Side-chain swaps in a minibinder against YceI

The target was the polyisoprenoid-binding protein YceI from Chitinophagaceae.

Target sequence: MRKIVLLLAATLFLKGALPAQSLKPVEADSKVAFVIRNMGMDVEGSLKGLKGTININPADWSKSAFDVTVDLNTISTGIQKRDNHLKQADFFDAAQYPEIRIQSTRILPKQGNVYYAEATLTMHGISKSIKFDFIAKPADGGYLLTSNFSLNRLDYKIGRSSITMADKVTVMLSVLAKK

Starting binder sequence: DPDESPEERRERIERLLEQLTREMAEGLLYGAAPFAPEPDDDESPLEIFEKYSEEDQIKMLEFFLRKMIEILSQ

Predicted starting complex, target first:
Amino acid sequence: MRKIVLLLAATLFLKGALPAQSLKPVEADSKVAFVIRNMGMDVEGSLKGLKGTININPADWSKSAFDVTVDLNTISTGIQKRDNHLKQADFFDAAQYPEIRIQSTRILPKQGNVYYAEATLTMHGISKSIKFDFIAKPADGGYLLTSNFSLNRLDYKIGRSSITMADKVTVMLSVLAKK
Amino acid sequence: DPDESPEERRERIERLLEQLTREMAEGLLYGAAPFAPEPDDDESPLEIFEKYSEEDQIKMLEFFLRKMIEILSQ
Repeated sequence: MRKIVLLLAATLFLKGALPAQSLKPVEADSKVAFVIRNMGMDVEGSLKGLKGTININPADWSKSAFDVTVDLNTISTGIQKRDNHLKQADFFDAAQYPEIRIQSTRILPKQGNVYYAEATLTMHGISKSIKFDFIAKPADGGYLLTSNFSLNRLDYKIGRSSITMADKVTVMLSVLAKK
Repeated sequence: DPDESPEERRERIERLLEQLTREMAEGLLYGAAPFAPEPDDDESPLEIFEKYSEEDQIKMLEFFLRKMIEILSQ
């Protein structure tokens, strides 16, 4: 009797373990945005074509990983002439490097639903290690992942040093990841 | 720079002021803010500046003057 109950309890614990999930971004419910100051004013932009993989292990987030891209040809700042200029060789060079890619290298829990990520960010053919926090909340049979962090555009040779255009770009991510 | 001569300082300030002026003009050609009108291919920087609201024109002039003061104070 007791050995059968212990075996059943162990079986129920194993069956109740949260499975690793292979998820994908849901483009329509996700947003990849940025802001930079130029000439004393904010310039806001967005990127679309979000695709890739988001593998989440709810039992051990350190085994989670993501590898996602956005399409530089979708860049939009609300001014077509500016968007065209951003795709040229001295900025993003979208003809040669049509994607921005982020690949996680290390994920650790921080506190509650906040997690720490180390990742490789590749844009303009240049790869750099970045670090940021993100929030992961269960949503719609998957996860809503949100983060705000800053980059220096000059590290990726996006334009040149400038008096009028700031070096700092703030990135705002909201990604719904589902099967 | 403690080793910079007065003539070298003058030349550096001139280069920075020229750079600031050029960057302001290029910013107008490619838009400076999300509220900016779409620039026409035939428009000069002044024509584009005139299309901004008076509030935004003042913000850009304040920014320009502040940067000039910073450069001249070096």

Nothing here was measured; every structure and every effect on binding was predicted.

Making p.Gln19Leu/p.Leu29Ile/p.Glu38Gln in the starting binder sent predicted binding down. Leu19 still lay against target Ile163, and Ile29 settled onto target Lys81. In the binder's loop, however, Gln38 lost the hydrogen bonds that glutamate had made to the backbone of target Gln80 and Lys81, perhaps because a neutral amide is a poorer acceptor. The starting binder remained the working design, the base for further swaps.

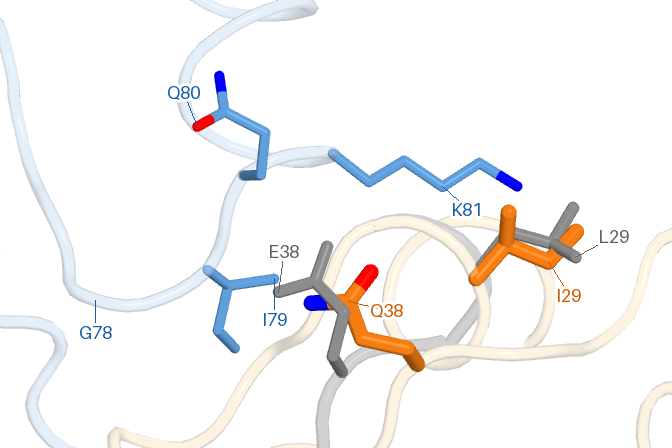
The swaps p.Glu38Gln/p.Leu29Ile beside target Gly78 to Lys81, with old side chains gray, new ones orange and target residues blue. Dashes in these pictures mark polar contacts in a single prediction; the text follows the consensus of the predictions, so the two can differ.

Consider p.Leu29Met/p.Pro34Lys/p.Ile71Ala, which hurt modelled binding. Met29 rested on target Lys81, and Lys34 in the loop formed a salt bridge with target Glu44. Meanwhile, Ala71 lost a faint contact with target Ile163, binder Leu28 left target Met39, and binder Glu38 stopped packing against target Ile79 and Gln80. The new charge pair apparently could not offset those losses.

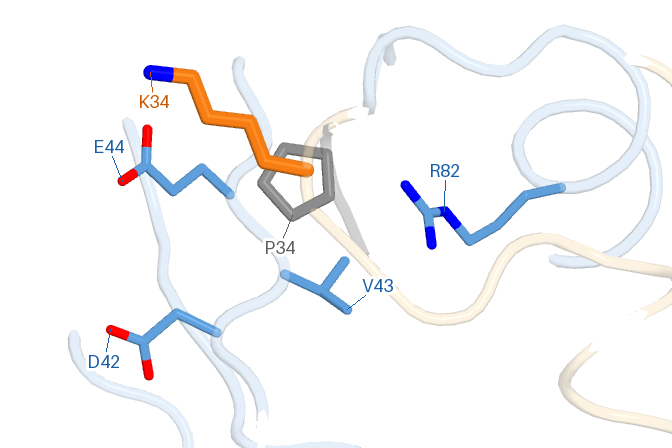
The swap p.Pro34Lys with target Asp42, Val43, Glu44 and Arg82.

Once p.Leu28Asp/p.Asp56Gln/p.Ile71Met was in the sequence, predicted affinity was far lower. The mutant could not be placed reliably on the target, so its contacts were unknown. Leu28, in the binder's first helix, had covered target Met39, and a charge beside that greasy side chain may have been costly, although the two third-helix swaps could also have contributed.

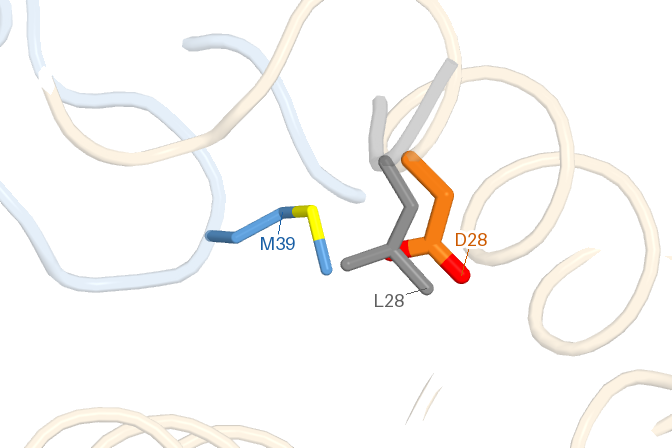
The swap p.Leu28Asp with target Met39.

The p.Leu16Val/p.Gln19Asp/p.Lys67Ala mutant lost a great deal of computed affinity. Binder Gln19 and Lys67 had flanked target Ile163 from the first and third helices. Their shorter replacements only grazed it, as position 16 did before and after. Long polar side chains can shelter a hydrophobic neighbour with their carbon stems, which was probably their job here.

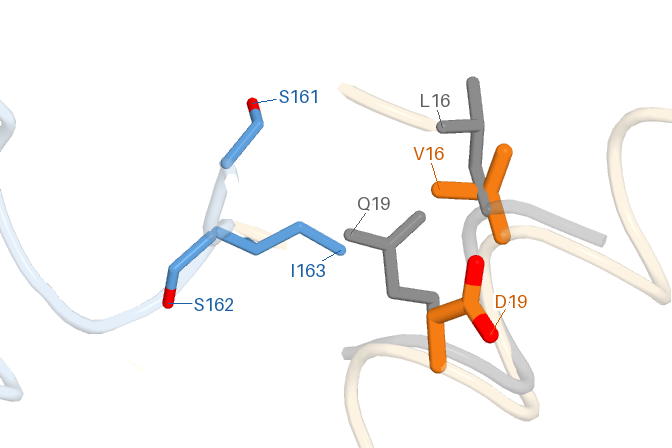
The swaps p.Gln19Asp/p.Leu16Val with target Ser161, Ser162 and Ile163.

For p.Leu16Phe/p.Glu23Leu/p.Asp56Gln, binding was expected to be far weaker than the working design's. No trustworthy complex emerged. From the first helix, binder Glu23 had hydrogen-bonded to target Ser162 and Thr164 and to the backbone of target Ile163 and Thr164. A leucine side chain can make none of those bonds, so that swap was a likely, though unisolated, cause.

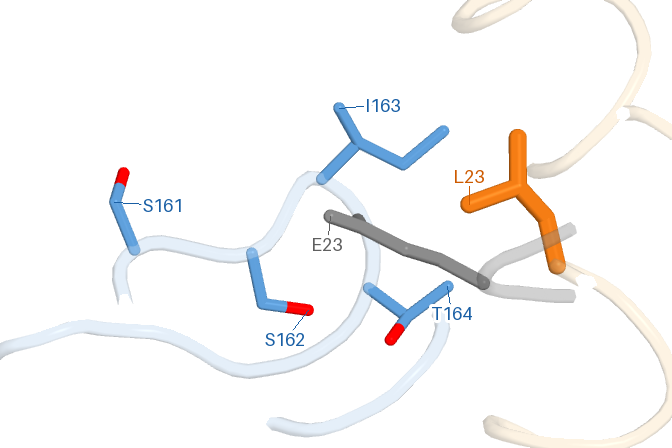
The swap p.Glu23Leu with target Ser161 to Thr164.

Against YceI, p.Leu20Met/p.Glu38Gln/p.Pro39Asp was predicted to be a worse binder than the working design. Met20 preserved the contact with target Ile163, and Asp39 traded proline's packing against target Lys81 for a salt bridge. Gln38, however, lost its hold on the target altogether, again suggesting that the backbone of target Gln80 and Lys81 preferred glutamate.

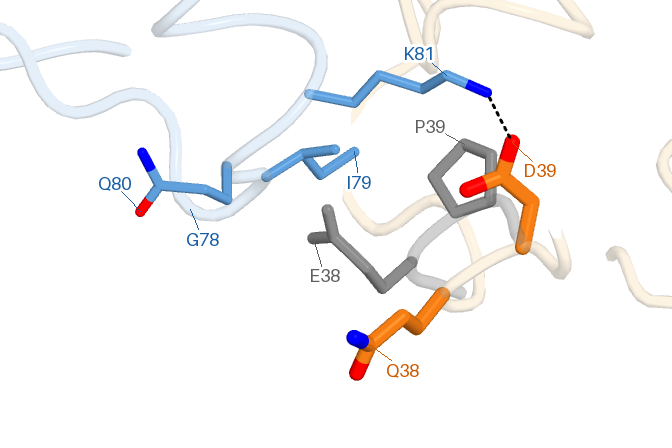
The swaps p.Glu38Gln/p.Pro39Asp with target Gly78 to Lys81.

Making p.Leu29Phe/p.Met60Leu/p.Leu65Glu sent predicted binding up, and this mutant became the working design. Phe29 lay against target Lys81, which leucine had only brushed; an aromatic ring offers a broad surface to a lysine's carbon chain. In the third helix, Leu60 kept the contacts with target Met39 and Met41, while position 65 stayed off the interface. Binder Glu38 gave up its packing against target Gln80 and its bond to the Lys81 backbone. The ring may explain the gain, but no swap was tested alone.

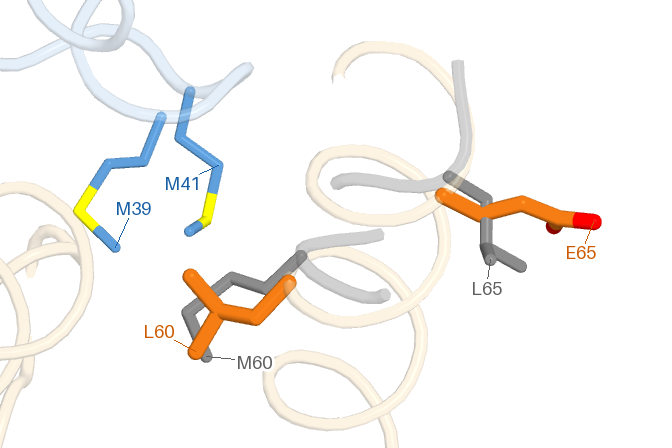
The swaps p.Met60Leu/p.Leu65Glu with target Met39 and Met41.

Consider next p.Met24Phe/p.Phe29Lys/p.Phe63Ser, which hurt computed binding. Phe24 kept target Met39 but lost target Thr164, and Lys29 scarcely reached the like-charged target Lys81. Binder Phe63 had covered target Met39, Gly40 and Thr164, whereas serine hydrogen-bonded to the backbone of the first two. Binder Glu38 also stopped packing against target Ile79. The new bonds seemed a poor exchange for so much packing.

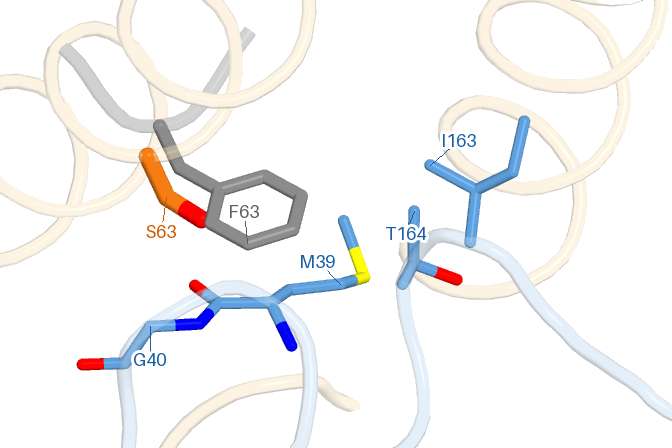
The swap p.Phe63Ser with target Met39, Gly40, Ile163 and Thr164.

Once p.Pro34Met/p.Asp56Glu/p.Ile58Arg was in place, predicted affinity was about unchanged. Where proline had made only glancing contacts, Met34 lay across target Val43 and Glu44, and its backbone bonded to target Arg82. Position 56 still just brushed target Met41, and position 58 stayed clear of the target. The contacts did not explain the lack of gain, and the swaps were not kept.

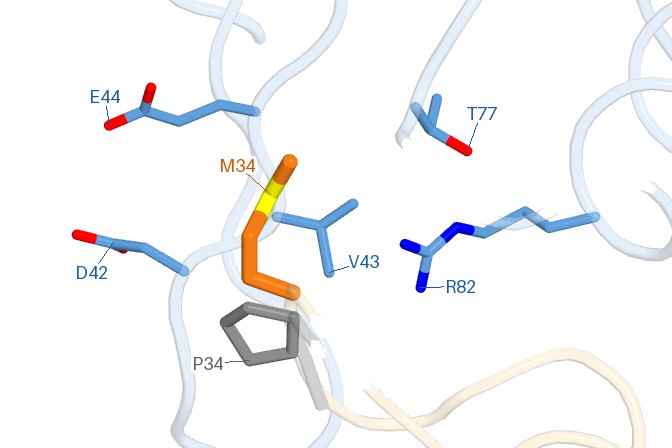
The swap p.Pro34Met with target Asp42, Val43, Glu44, Thr77 and Arg82.

The p.Glu23Ser/p.Gly31Asp/p.Ala33Gln mutant lost much of its modelled affinity and had no dependable bound position. Serine was probably too short for glutamate's bonds to the target loop around Ser162. Binder Gly31 had bonded through its backbone to target Arg82, and binder Ala33 had sat against target Met41, so larger residues there may have crowded the interface.

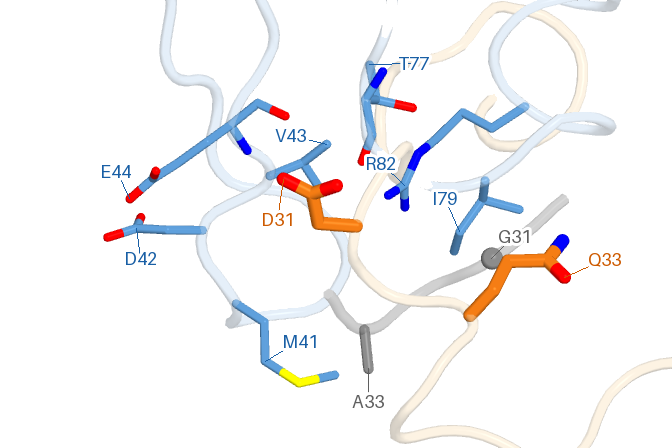
The swaps p.Gly31Asp/p.Ala33Gln, laid onto the working design's pose, with target Met41 to Glu44, Thr77, Ile79 and Arg82.

For p.Leu16Arg/p.Tyr30Arg/p.Phe63Tyr, expected binding was far weaker than the working design's. Arg16 reached target Ile163, and Tyr63 kept the ring's contacts while adding a bond to that isoleucine's backbone. Arg30 held target His85 but lost target Lys81, as did binder Phe29, although binder Pro39 picked it up. Replacing a ring with a positive charge near that lysine may have outweighed the gains.

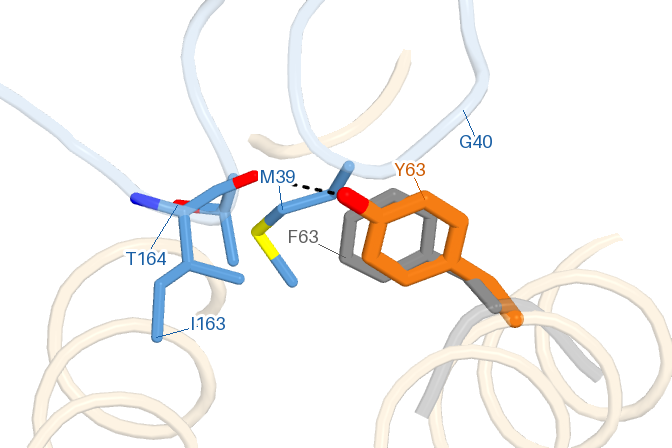
The swap p.Phe63Tyr with target Met39, Gly40, Ile163 and Thr164.

Against the target, p.Gln19Asn/p.Glu23Asp/p.Glu38Asp was computed to be a far worse binder than the working design. Its placement was too uncertain to read contacts from. Each swap kept the functional group but removed one carbon from the stem, suggesting that reach mattered, whether toward the target loop around Ile163, the backbone of target Gln80, or both.

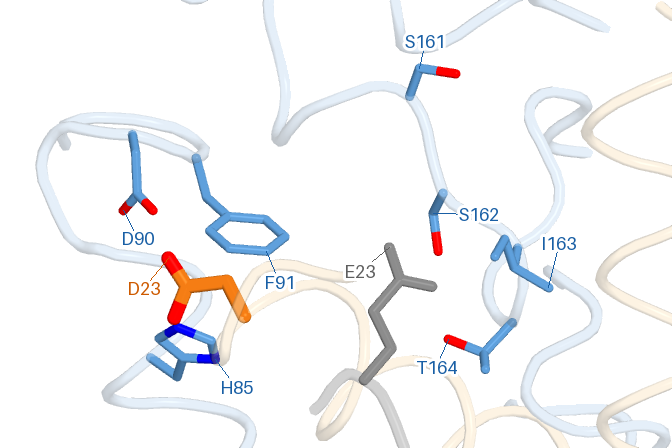
The swap p.Glu23Asp, laid onto the working design's pose, with target His85, Asp90, Phe91 and Ser161 to Thr164.

Making p.Ala32Val/p.Glu38Asn/p.Phe63Val sent predicted binding sharply down and left no convincing complex. Binder Ala32 and Phe63 had both touched target Met39. Valine may have been too bulky for the loop site and too small to replace the ring, while Asn38 lacked glutamate's charge and length. These possibilities could not be separated.

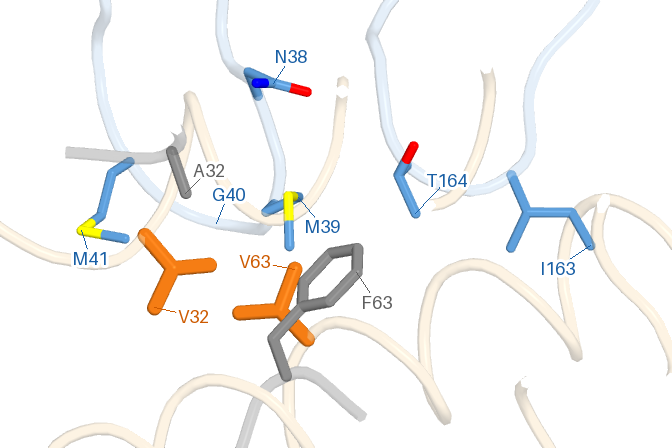
The swaps p.Phe63Val/p.Ala32Val, laid onto the working design's pose, with target Asn38 to Met41, Ile163 and Thr164.

Take p.Ala36Pro/p.Glu38Pro/p.Leu60Tyr, which hurt modelled binding. Pro36 lost a light touch on target Ile79, and Pro38 met target Lys81 at the cost of Ile79 and the bond to the Gln80 backbone. Tyr60 kept target Met39 but not Met41, and binder Ala32 and Ala33 came off those methionines, though binder Pro34 gained Met41. Rigid prolines or the bulkier tyrosine may have shifted the loop.

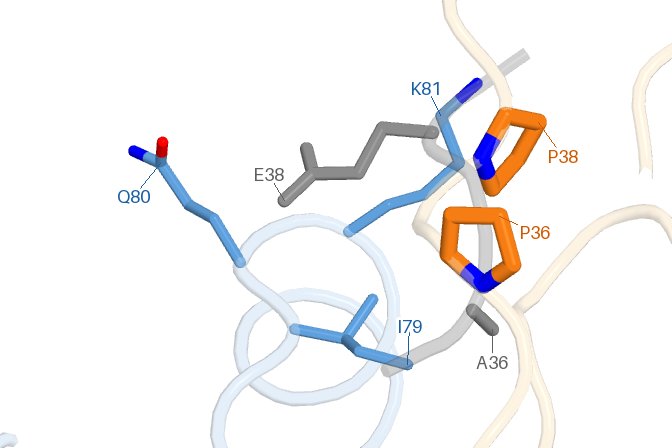
The swaps p.Glu38Pro/p.Ala36Pro with target Ile79, Gln80 and Lys81.

The p.Met24Phe/p.Ala33Ser/p.Pro34Met mutant gained predicted affinity and became the working design. Ser33 stayed against target Met41 and added a backbone bond to target Arg82, Met34 covered target Val43 and Glu44, and the backbones of binder Gly31 and Ala32 bonded to target Asn38. Phe24 held target Met39 but not Thr164, and binder Glu23 shed some contact with target Ile163 and Thr164. A better-seated loop was a plausible reason for the gain. Only Ser33 was new, but Phe24 and Met34 had been tried with different partners, so credit belonged to the combination.

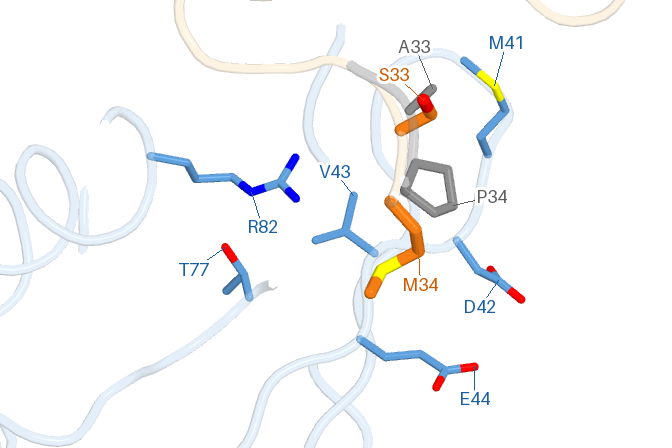
The swaps p.Pro34Met/p.Ala33Ser with target Met41 to Glu44, Thr77 and Arg82.

For p.Phe24Tyr/p.Asp41Tyr/p.Phe63Leu, binding was expected to be far weaker than the working design's, and no reliable bound arrangement was found. The swaps added a hydroxyl to a ring that had touched target Met39, removed binder Asp41's salt bridge to target Lys81, and shrank the side chain over target Met39, Gly40 and Thr164. Any of these could have mattered.

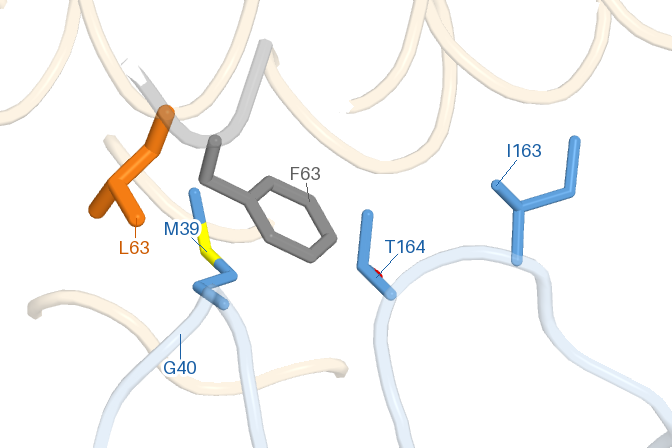
The swap p.Phe63Leu with target Met39, Gly40, Ile163 and Thr164.

The best design overall carried p.Met24Phe/p.Leu29Phe/p.Ala33Ser/p.Pro34Met/p.Met60Leu/p.Leu65Glu. It was predicted to bind far better than the starting binder, through a confidently modelled interface.

Final sequence: DPDESPEERRERIERLLEQLTREFAEGLFYGASMFAPEPDDDESPLEIFEKYSEEDQIKLLEFFERKMIEILSQ

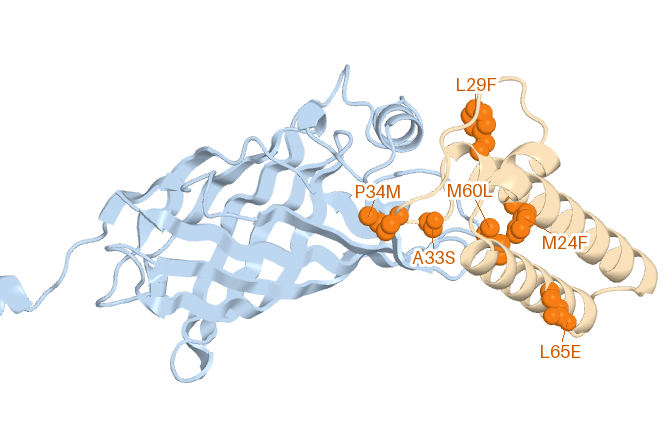
The whole final complex, with the target pale blue, the binder pale orange and side chains that differ from the start as orange spheres.

Although swaps always came in groups, the predictions favored a recognisable pattern. Target Met39 took hydrophobic cover from binder Phe24, Leu28, Leu60 and Phe63, with Leu60 also reaching target Met41. The target loop around Ile163 was served by hydrogen bonds from binder Glu23 and packing from Gln19, Leu20 and Lys67. Around target Lys81, the favored binder had rings at 29 and 30, glutamate at 38 and aspartate at 41. Its loop kept small residues at 31 to 33, whose backbones bonded to target Asn38 and Arg82, followed by methionine at 34.

The predictions went against mutants that shortened the long polar side chains, replaced binder Glu23, Glu38 or Phe63 even conservatively, or put charges at binder positions 28 to 31. Nor did they favor a new salt bridge or hydrogen bond in itself: what seemed to count was how much existing packing survived alongside it.